The surface this nanobody covers is one face of a β-sheet and an adjoining loop in a secretion system C-terminal sorting domain-containing protein from a Saprospirales bacterium. The sheet displays tyrosines among polar side chains, and the loop exposes backbone groups and a lysine.

Target sequence: MQNTPNPFNEFTVISFNLPKAMNATLTVYDVNGKTLKTISSTYDEGINNIRLNDSELGASGILYYQLQAGNFTANRKMVVFN

Starting nanobody: QVQLQESGGGLVQAGSSLRLACAATGSGFRNYNMGWYRQAPGKQRGMVAIIFARGGSVYADSVKGRFTISRDNAKNTVYLQMNSLKPEDTATYYCHARLDTPDGSDDDKDSYWGQGTQVTVSS

This is the structural model for those sequences.
Amino acid sequence: MQNTPNPFNEFTVISFNLPKAMNATLTVYDVNGKTLKTISSTYDEGINNIRLNDSELGASGILYYQLQAGNFTANRKMVVFN
Amino acid sequence: QVQLQESGGGLVQAGSSLRLACAATGSGFRNYNMGWYRQAPGKQRGMVAIIFARGGSVYADSVKGRFTISRDNAKNTVYLQMNSLKPEDTATYYCHARLDTPDGSDDDKDSYWGQGTQVTVSS
Repeated sequence: MQNTPNPFNEFTVISFNLPKAMNATLTVYDVNGKTLKTISSTYDEGINNIRLNDSELGASGILYYQLQAGNFTANRKMVVFN
Repeated sequence: QVQLQESGGGLVQAGSSLRLACAATGSGFRNYNMGWYRQAPGKQRGMVAIIFARGGSVYADSVKGRFTISRDNAKNTVYLQMNSLKPEDTATYYCHARLDTPDGSDDDKDSYWGQGTQVTVSS
């Protein structure tokens, strides 16, 4: 899983691969642990992408996201507006 | 609603380890994102580590691989294990709790700070 920063298009793409169709929850946090965005939905088996517009986040600089699906959890740093 | 008390700070030599603890009182501990922050004189308070209510942890680059944050929801306590301490780690360490909300609808009203514990690392 990883984000693809794009400082000139005002969005970030988070990619993840699922072993089967299932629910996944993405949560974005700032450095103070404040939840900026939560996206929960059912996604297909295989490679999936979530597009985050910078306006939806209301924050810039170093952020963190968490992806949860079933027993899987991943936490990653992302950088917005660099 | 939440009160936080840090412990475990002290004066140690470089290369040593310390374990900080932060005991929380109040309800709903398991619903809080818990963190450790530090402030050296003349510097801004900076994030050291956060452990999320929903699981998982993140770390500042300067401490990754040396520090480990953990929580015990049965004891309402968050810990910071600090290994391979450096003089640059010298600071007041603060425990922080912020209520985990789905869309960030809460603001500063749902965050709480401890009084801090001093960690001094001599060379």

Residues are numbered sequentially along each chain, without an antibody numbering scheme. All structures and binding effects described here are computed, and none has been measured.

At the start, the binder's CDR2 lies across target residues Thr27, Tyr29, Gln66 and Gln68, while its CDR3 follows the target loop from Asn32 to Thr35. The binder's framework meets Val31, Tyr64 and Lys77. Each mutant changes the binder and is compared with the running best, initially the starting design.

The first mutant, G55D, comes out behind in the prediction. Binder Gly55 hydrogen-bonds through its backbone to target Gln66, whereas the aspartate version cannot be placed reliably on the target. Glycine may allow a backbone shape or a close approach that a charged side chain disturbs.

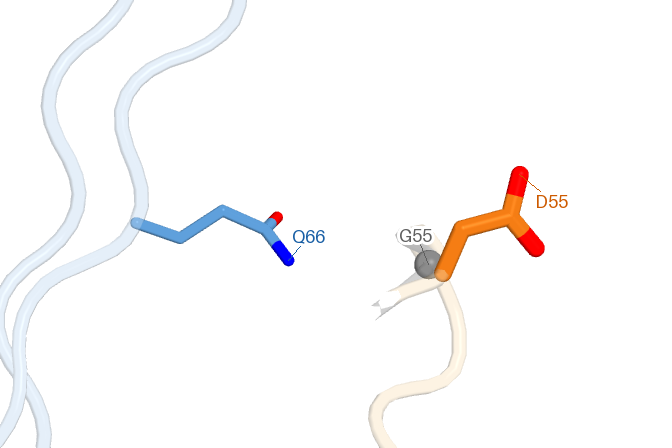
G55D beside target Gln66, with the old side chain in gray, the new one in orange and target residues in blue. Only one of the repeated predictions is pictured each time, with dashes for its possible hydrogen bonds; the description keeps to bonds found in a majority of the models.

With F52L, computed binding goes down. Binder Phe52 rests against target Tyr29, and the smaller leucine keeps that contact while also reaching Gln66. In CDR3, however, Thr101 loses its backbone hydrogen bond to target Thr35 and Asp107 its salt bridge to Lys34. The cost may lie in these distant losses.

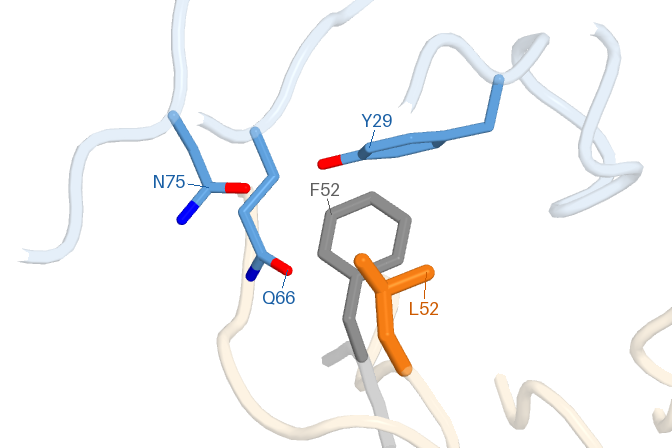
F52L with target Tyr29, Gln66 and Asn75.

R54Q/S57G/P102T is predicted to be deleterious. Binder Arg54 hydrogen-bonds to target Thr27 and, through its backbone, to Gln68, while Ser57 only grazes target Asn75 and Pro102 grazes Thr35 and Thr38. The mutant has no dependable modelled position, and the decline cannot be assigned to one change.

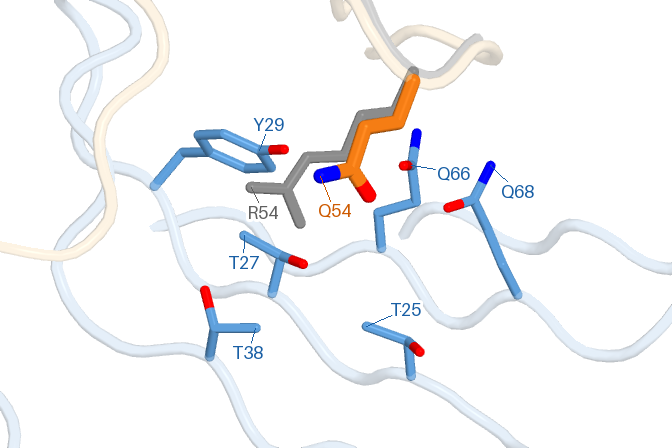
R54Q among target residues including Thr27, Gln66 and Gln68.

F52G/D100I/G104S falls far behind in the prediction. It removes the binder's ring from target Tyr29, replaces an aspartate that hydrogen-bonds to Thr35 with a hydrophobic residue, and alters a glycine whose backbone pairs with that same threonine. No clear binding arrangement emerges, perhaps because CDR2 and CDR3 are disturbed together.

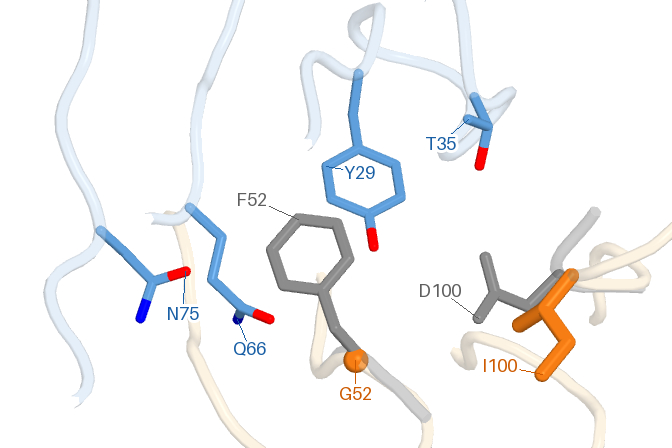
D100I and F52G laid onto the earlier design's pose, near target Tyr29, Thr35, Gln66 and Asn75.

Computed binding goes up with F52L/S57G, which becomes the running best. Binder Leu52 again touches target Tyr29 and Gln66, and Gly57 lies lightly against both, as well as Asn75. Binder Asn33 gains a hydrogen bond to target Thr35, and binder Tyr37 and Ile50 settle against Val31 and Tyr29 respectively, although Arg54 and Thr101 lose their backbone bonds to the target. Since F52L alone fell behind, the glycine makes the difference in this pairing, possibly by letting CDR2 sit closer to the sheet.

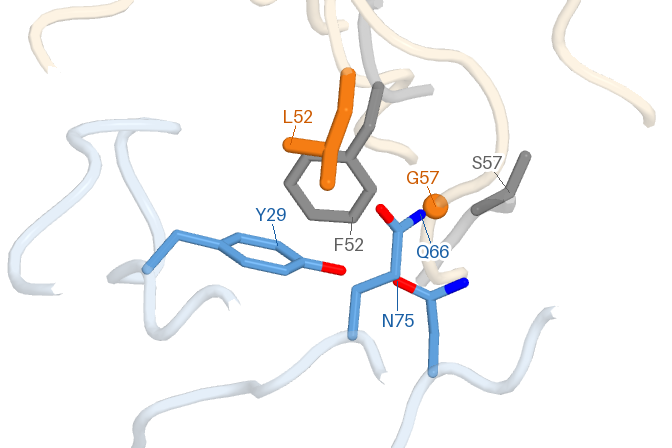
F52L and S57G with target Tyr29, Gln66 and Asn75.

G55S/R98Q/D103S is predicted to be strongly deleterious. Beforehand, binder Gly55 bonds to target Gln66, Arg98 lies along Gly33 and Lys34, and Asp103 brushes Leu36. The mutant's placement is uncertain. Losing Gly55 may contribute, as with G55D, but the three effects cannot be separated.

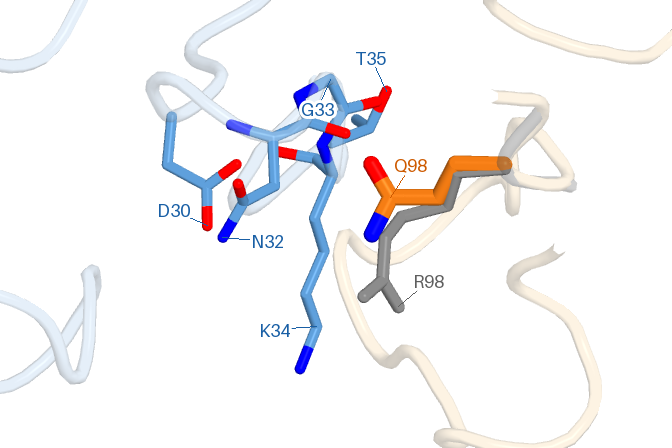
R98Q laid onto the earlier design's pose, beside the target stretch from Asp30 to Thr35.

L52E sends computed binding sharply down. Binder Leu52 supplies a nonpolar surface against target Tyr29 and Gln66, and with glutamate the complex has no trustworthy model. A carboxylate here would probably have to shed water without finding a positive partner.

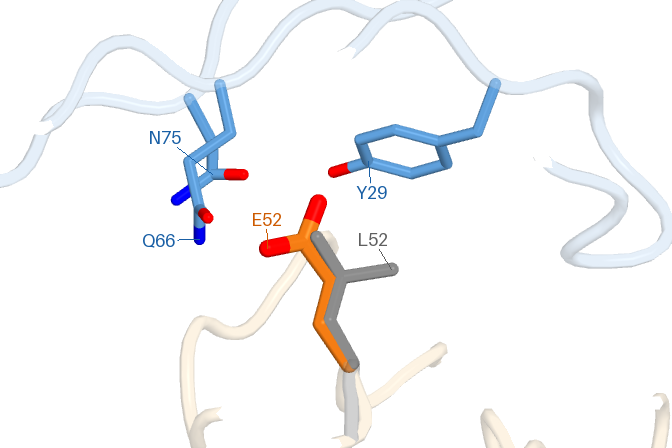
L52E laid onto the earlier design's pose, with target Tyr29, Gln66 and Asn75.

R54Q, this time alone, comes out ahead in the prediction and is carried forward. Binder Arg54 hydrogen-bonds to target Thr27 and leans on Gln68, whereas the glutamine hydrogen-bonds to Gln66. A shorter, neutral amide seems to suit this uncharged polar patch, even though binder Tyr37 and His96 lose packing against target Val31 and Asn32. The change was also part of an earlier triple mutant that fell behind, so a group's outcome need not apply to each member.

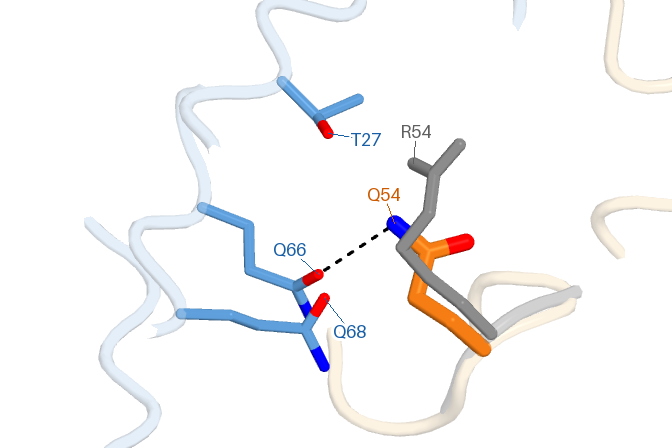
R54Q with target Thr27, Gln66 and Gln68.

For N31S/Q54K/G57A, computed binding goes down steeply. Binder position 31 makes no steady contact in either form. Lys54 gives up the glutamine's hydrogen bond to target Gln66 and merely skims the patch, while Ala57 retains only a faint contact with Asn75. The CDR2 changes are the likelier causes, though neither is isolated.

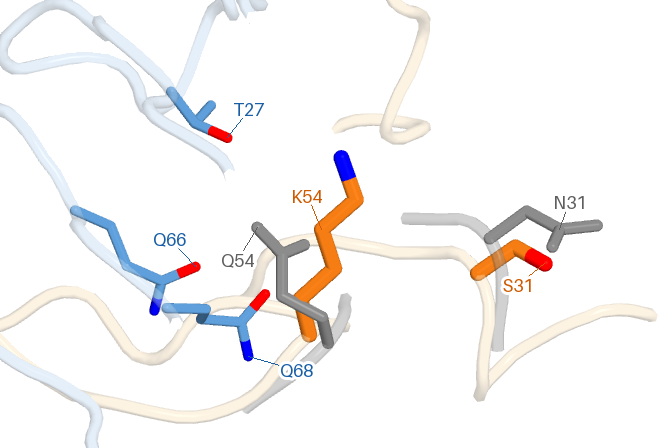
Q54K and N31S, with target Thr27, Gln66 and Gln68 drawn.

V58S/D100S/G104H is predicted to be beneficial and becomes the running best. Binder Ser58 keeps the valine's contacts with target Tyr29 and Tyr64, leaves Asn75, and adds a hydrogen bond to Tyr29. Ser100 bonds to target Thr35 through its backbone, replacing the aspartate's bond.

Where binder Gly104 only brushed the target loop, His104 hydrogen-bonds to the backbone of target Leu36 and Glu56 and rests on Leu57, extending the interface to a short helix. Binder Tyr37 regains its packing against target Val31, and Pro102 closes on Thr35. The histidine's reach is a plausible source of the gain, but the three changes share the credit.

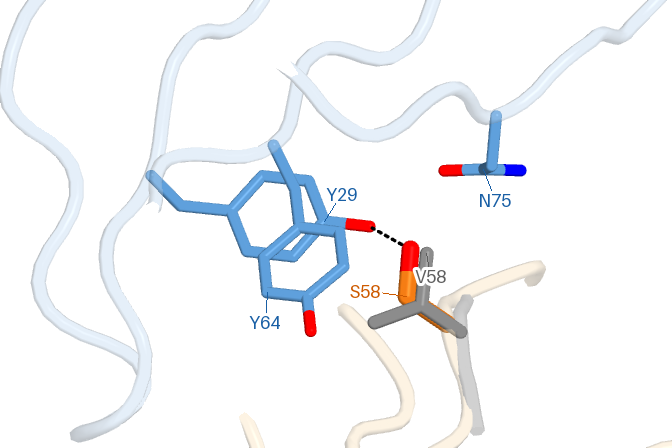
V58S with target Tyr29, Tyr64 and Asn75.

G56D/H104V comes out far behind in the prediction, with no reliable placement. Binder Gly56 sits lightly by target Gln66 and Asn75, where aspartate adds bulk and charge. Valine can neither match the histidine's length nor hydrogen-bond through its side chain to target Leu36 and Glu56. Either change could be responsible.

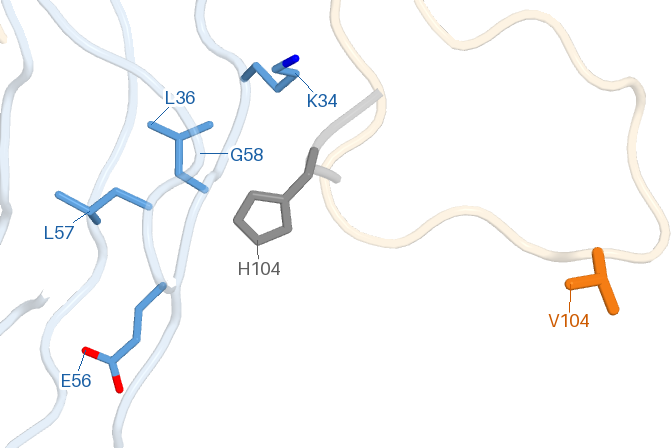
H104V laid onto the earlier design's pose, near target Lys34, Leu36, Glu56 and Leu57.

A large drop in computed binding follows L52F/S100N/D106G. Phenylalanine returns where binder Leu52 meets target Tyr29 and Gln66, a larger residue replaces Ser100 beside Thr35, and Asp106 is removed from the fringe of Lys34. The mutant's position is unresolved, so contacts cannot explain the drop.

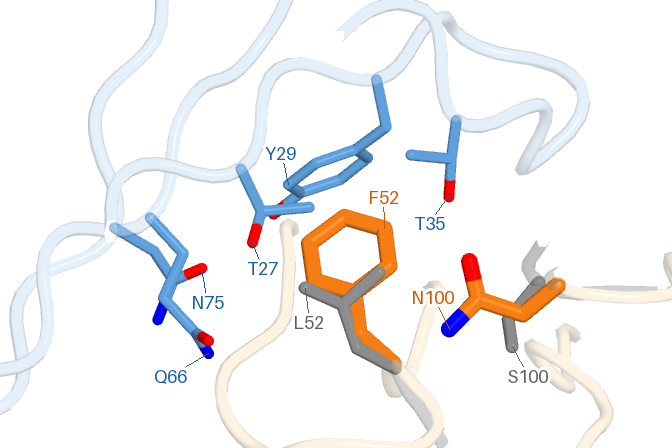
L52F and S100N laid onto the earlier design's pose, with target residues including Tyr29, Thr35 and Gln66.

G56L is predicted to be deleterious. Unlike the lightly touching glycine, binder Leu56 makes backbone hydrogen bonds to target Gln66 and Asn75 and contacts Thr73. Binder Leu52, Gln54 and Ser58 also make new contacts. Yet Gln54 loses its side-chain bonds to target Thr27 and Gln66, and Gly55 its backbone bond to Gln66. The new contacts apparently do not repay the disruption of this network.

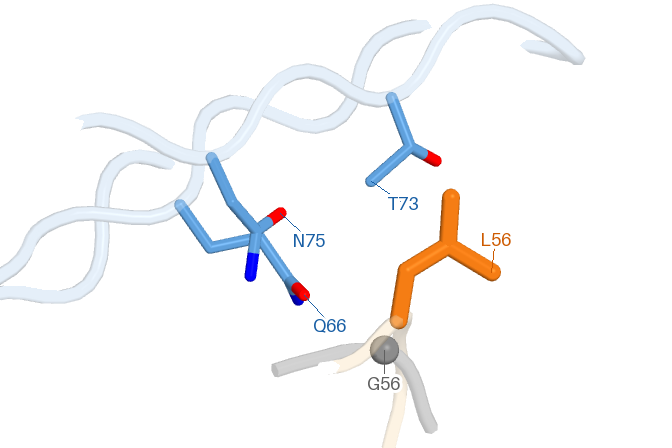
G56L with target Gln66, Thr73 and Asn75.

G57S/D103E also comes out behind in the prediction. Restoring binder Ser57 forfeits a light contact with target Gln66. In the running best, Asp103 lies against target Lys34 and pairs backbone to backbone with Thr35, but the longer glutamate holds no steady contact despite having the same charge. Binder Pro102 also loosens from Thr35, and a new bond from Arg98 to the backbone of target Asn32 does not appear to compensate.

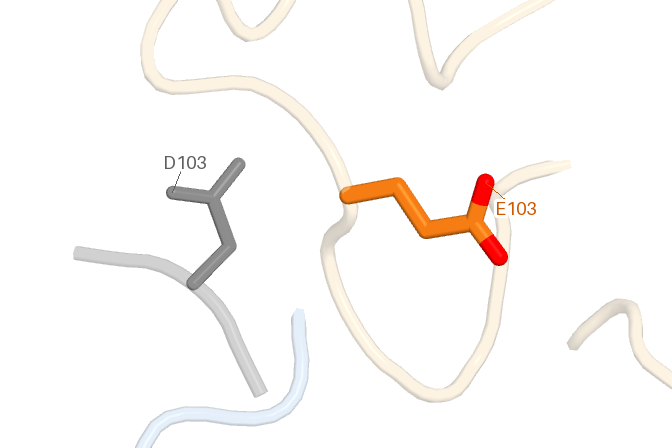
D103E, with the old binder laid onto the new pose and no target residue close enough to be drawn.

With Q54Y/H104S, computed binding goes down heavily. Binder Tyr54 only grazes target Gln68, abandoning the glutamine's bonds to Thr27 and Gln66. Ser104 just brushes target Lys34 and appears too short to reach Leu36 and the helix. Both sites lose hydrogen bonds, and their shares of the decline are unknown.

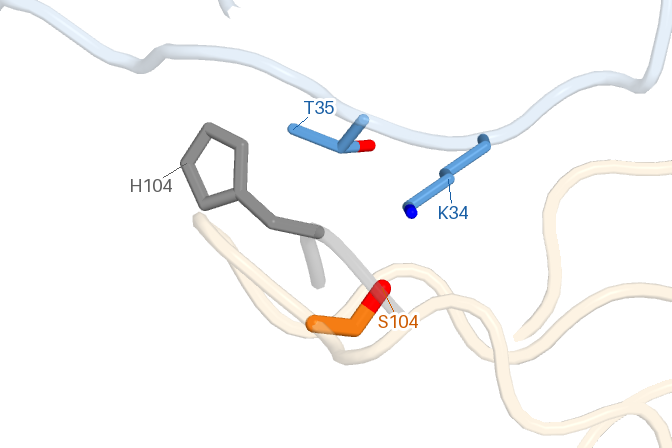
H104S near target Lys34 and Thr35, with the old binder laid onto the new pose.

L52F/H104S is predicted to be strongly deleterious, and the complex cannot be modelled with assurance. It enlarges the binder's side chain against target Tyr29 and Gln66 while removing the ring that reaches Leu36, Glu56 and Leu57. Phenylalanine served in the starting design, so any penalty from it may depend on the changes made since.

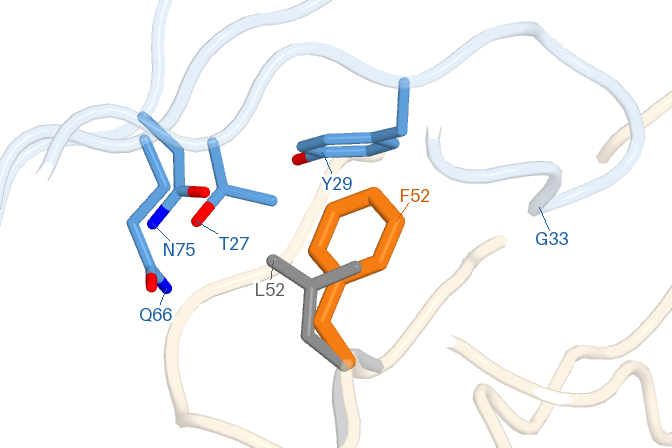
L52F laid onto the earlier design's pose, with target residues including Thr27, Tyr29 and Gln66.

H104W lands far behind in the prediction and yields no credible placement. As a lone change, it shows that the running best is sensitive to this binder position. Tryptophan keeps an aromatic ring and a hydrogen-bond donor, but its bulk and geometry probably prevent it from bridging the backbones of target Leu36 and Glu56 as histidine does.

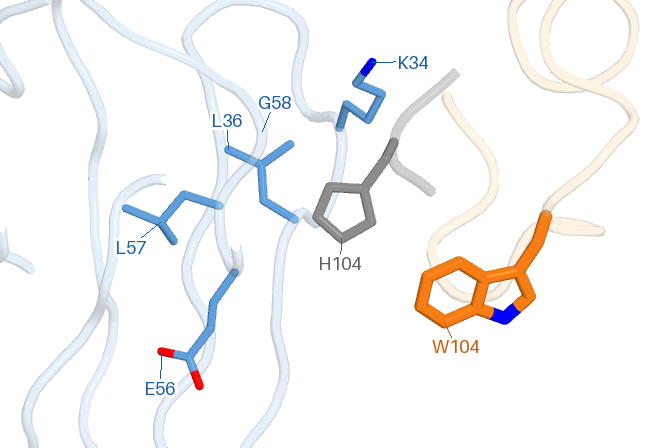
H104W laid onto the earlier design's pose, near target Lys34, Leu36, Glu56 and Leu57.

The best design overall carries F52L/R54Q/S57G/V58S/D100S/G104H. It comes out far ahead of the start in the prediction, and its interface is modelled with confidence.

Final nanobody: QVQLQESGGGLVQAGSSLRLACAATGSGFRNYNMGWYRQAPGKQRGMVAIILAQGGGSYADSVKGRFTISRDNAKNTVYLQMNSLKPEDTATYYCHARLSTPDHSDDDKDSYWGQGTQVTVSS

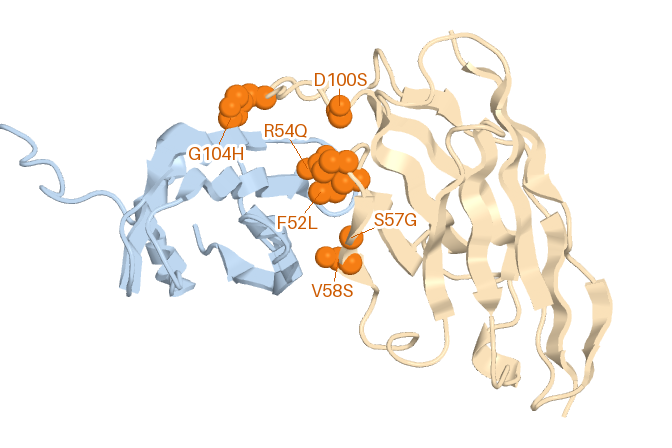
The whole final complex, with the target in pale blue, the binder in pale orange and the side chains that differ from the start as orange spheres.

On the target's sheet, the predictions favor a compact, uncharged CDR2. Binder position 52 suits a nonpolar side chain against target Tyr29, with leucine favored when paired with Gly57. Position 54 suits a neutral amide that bonds to target Thr27 and Gln66, positions 55 and 56 fare best as glycine, and Ser58 offers a small hydroxyl to Tyr29.

Along the target's loop, the favored design bonds to Thr35 through binder Asn33 and the backbones of Ser100 and Asp103, and uses His104 to reach target Leu36, Glu56 and Leu57. Binder Tyr37 and Ile50 cover target Val31, Met47 meets Tyr64, and Asp61 pairs with Lys77, though these binder residues are never varied. The predictions argue against acidic residues at binder positions 52 and 55, bulk at 56 and tryptophan at 104. On the less direct evidence of combined changes, they also disfavor lysine or tyrosine at 54 and short replacements for His104.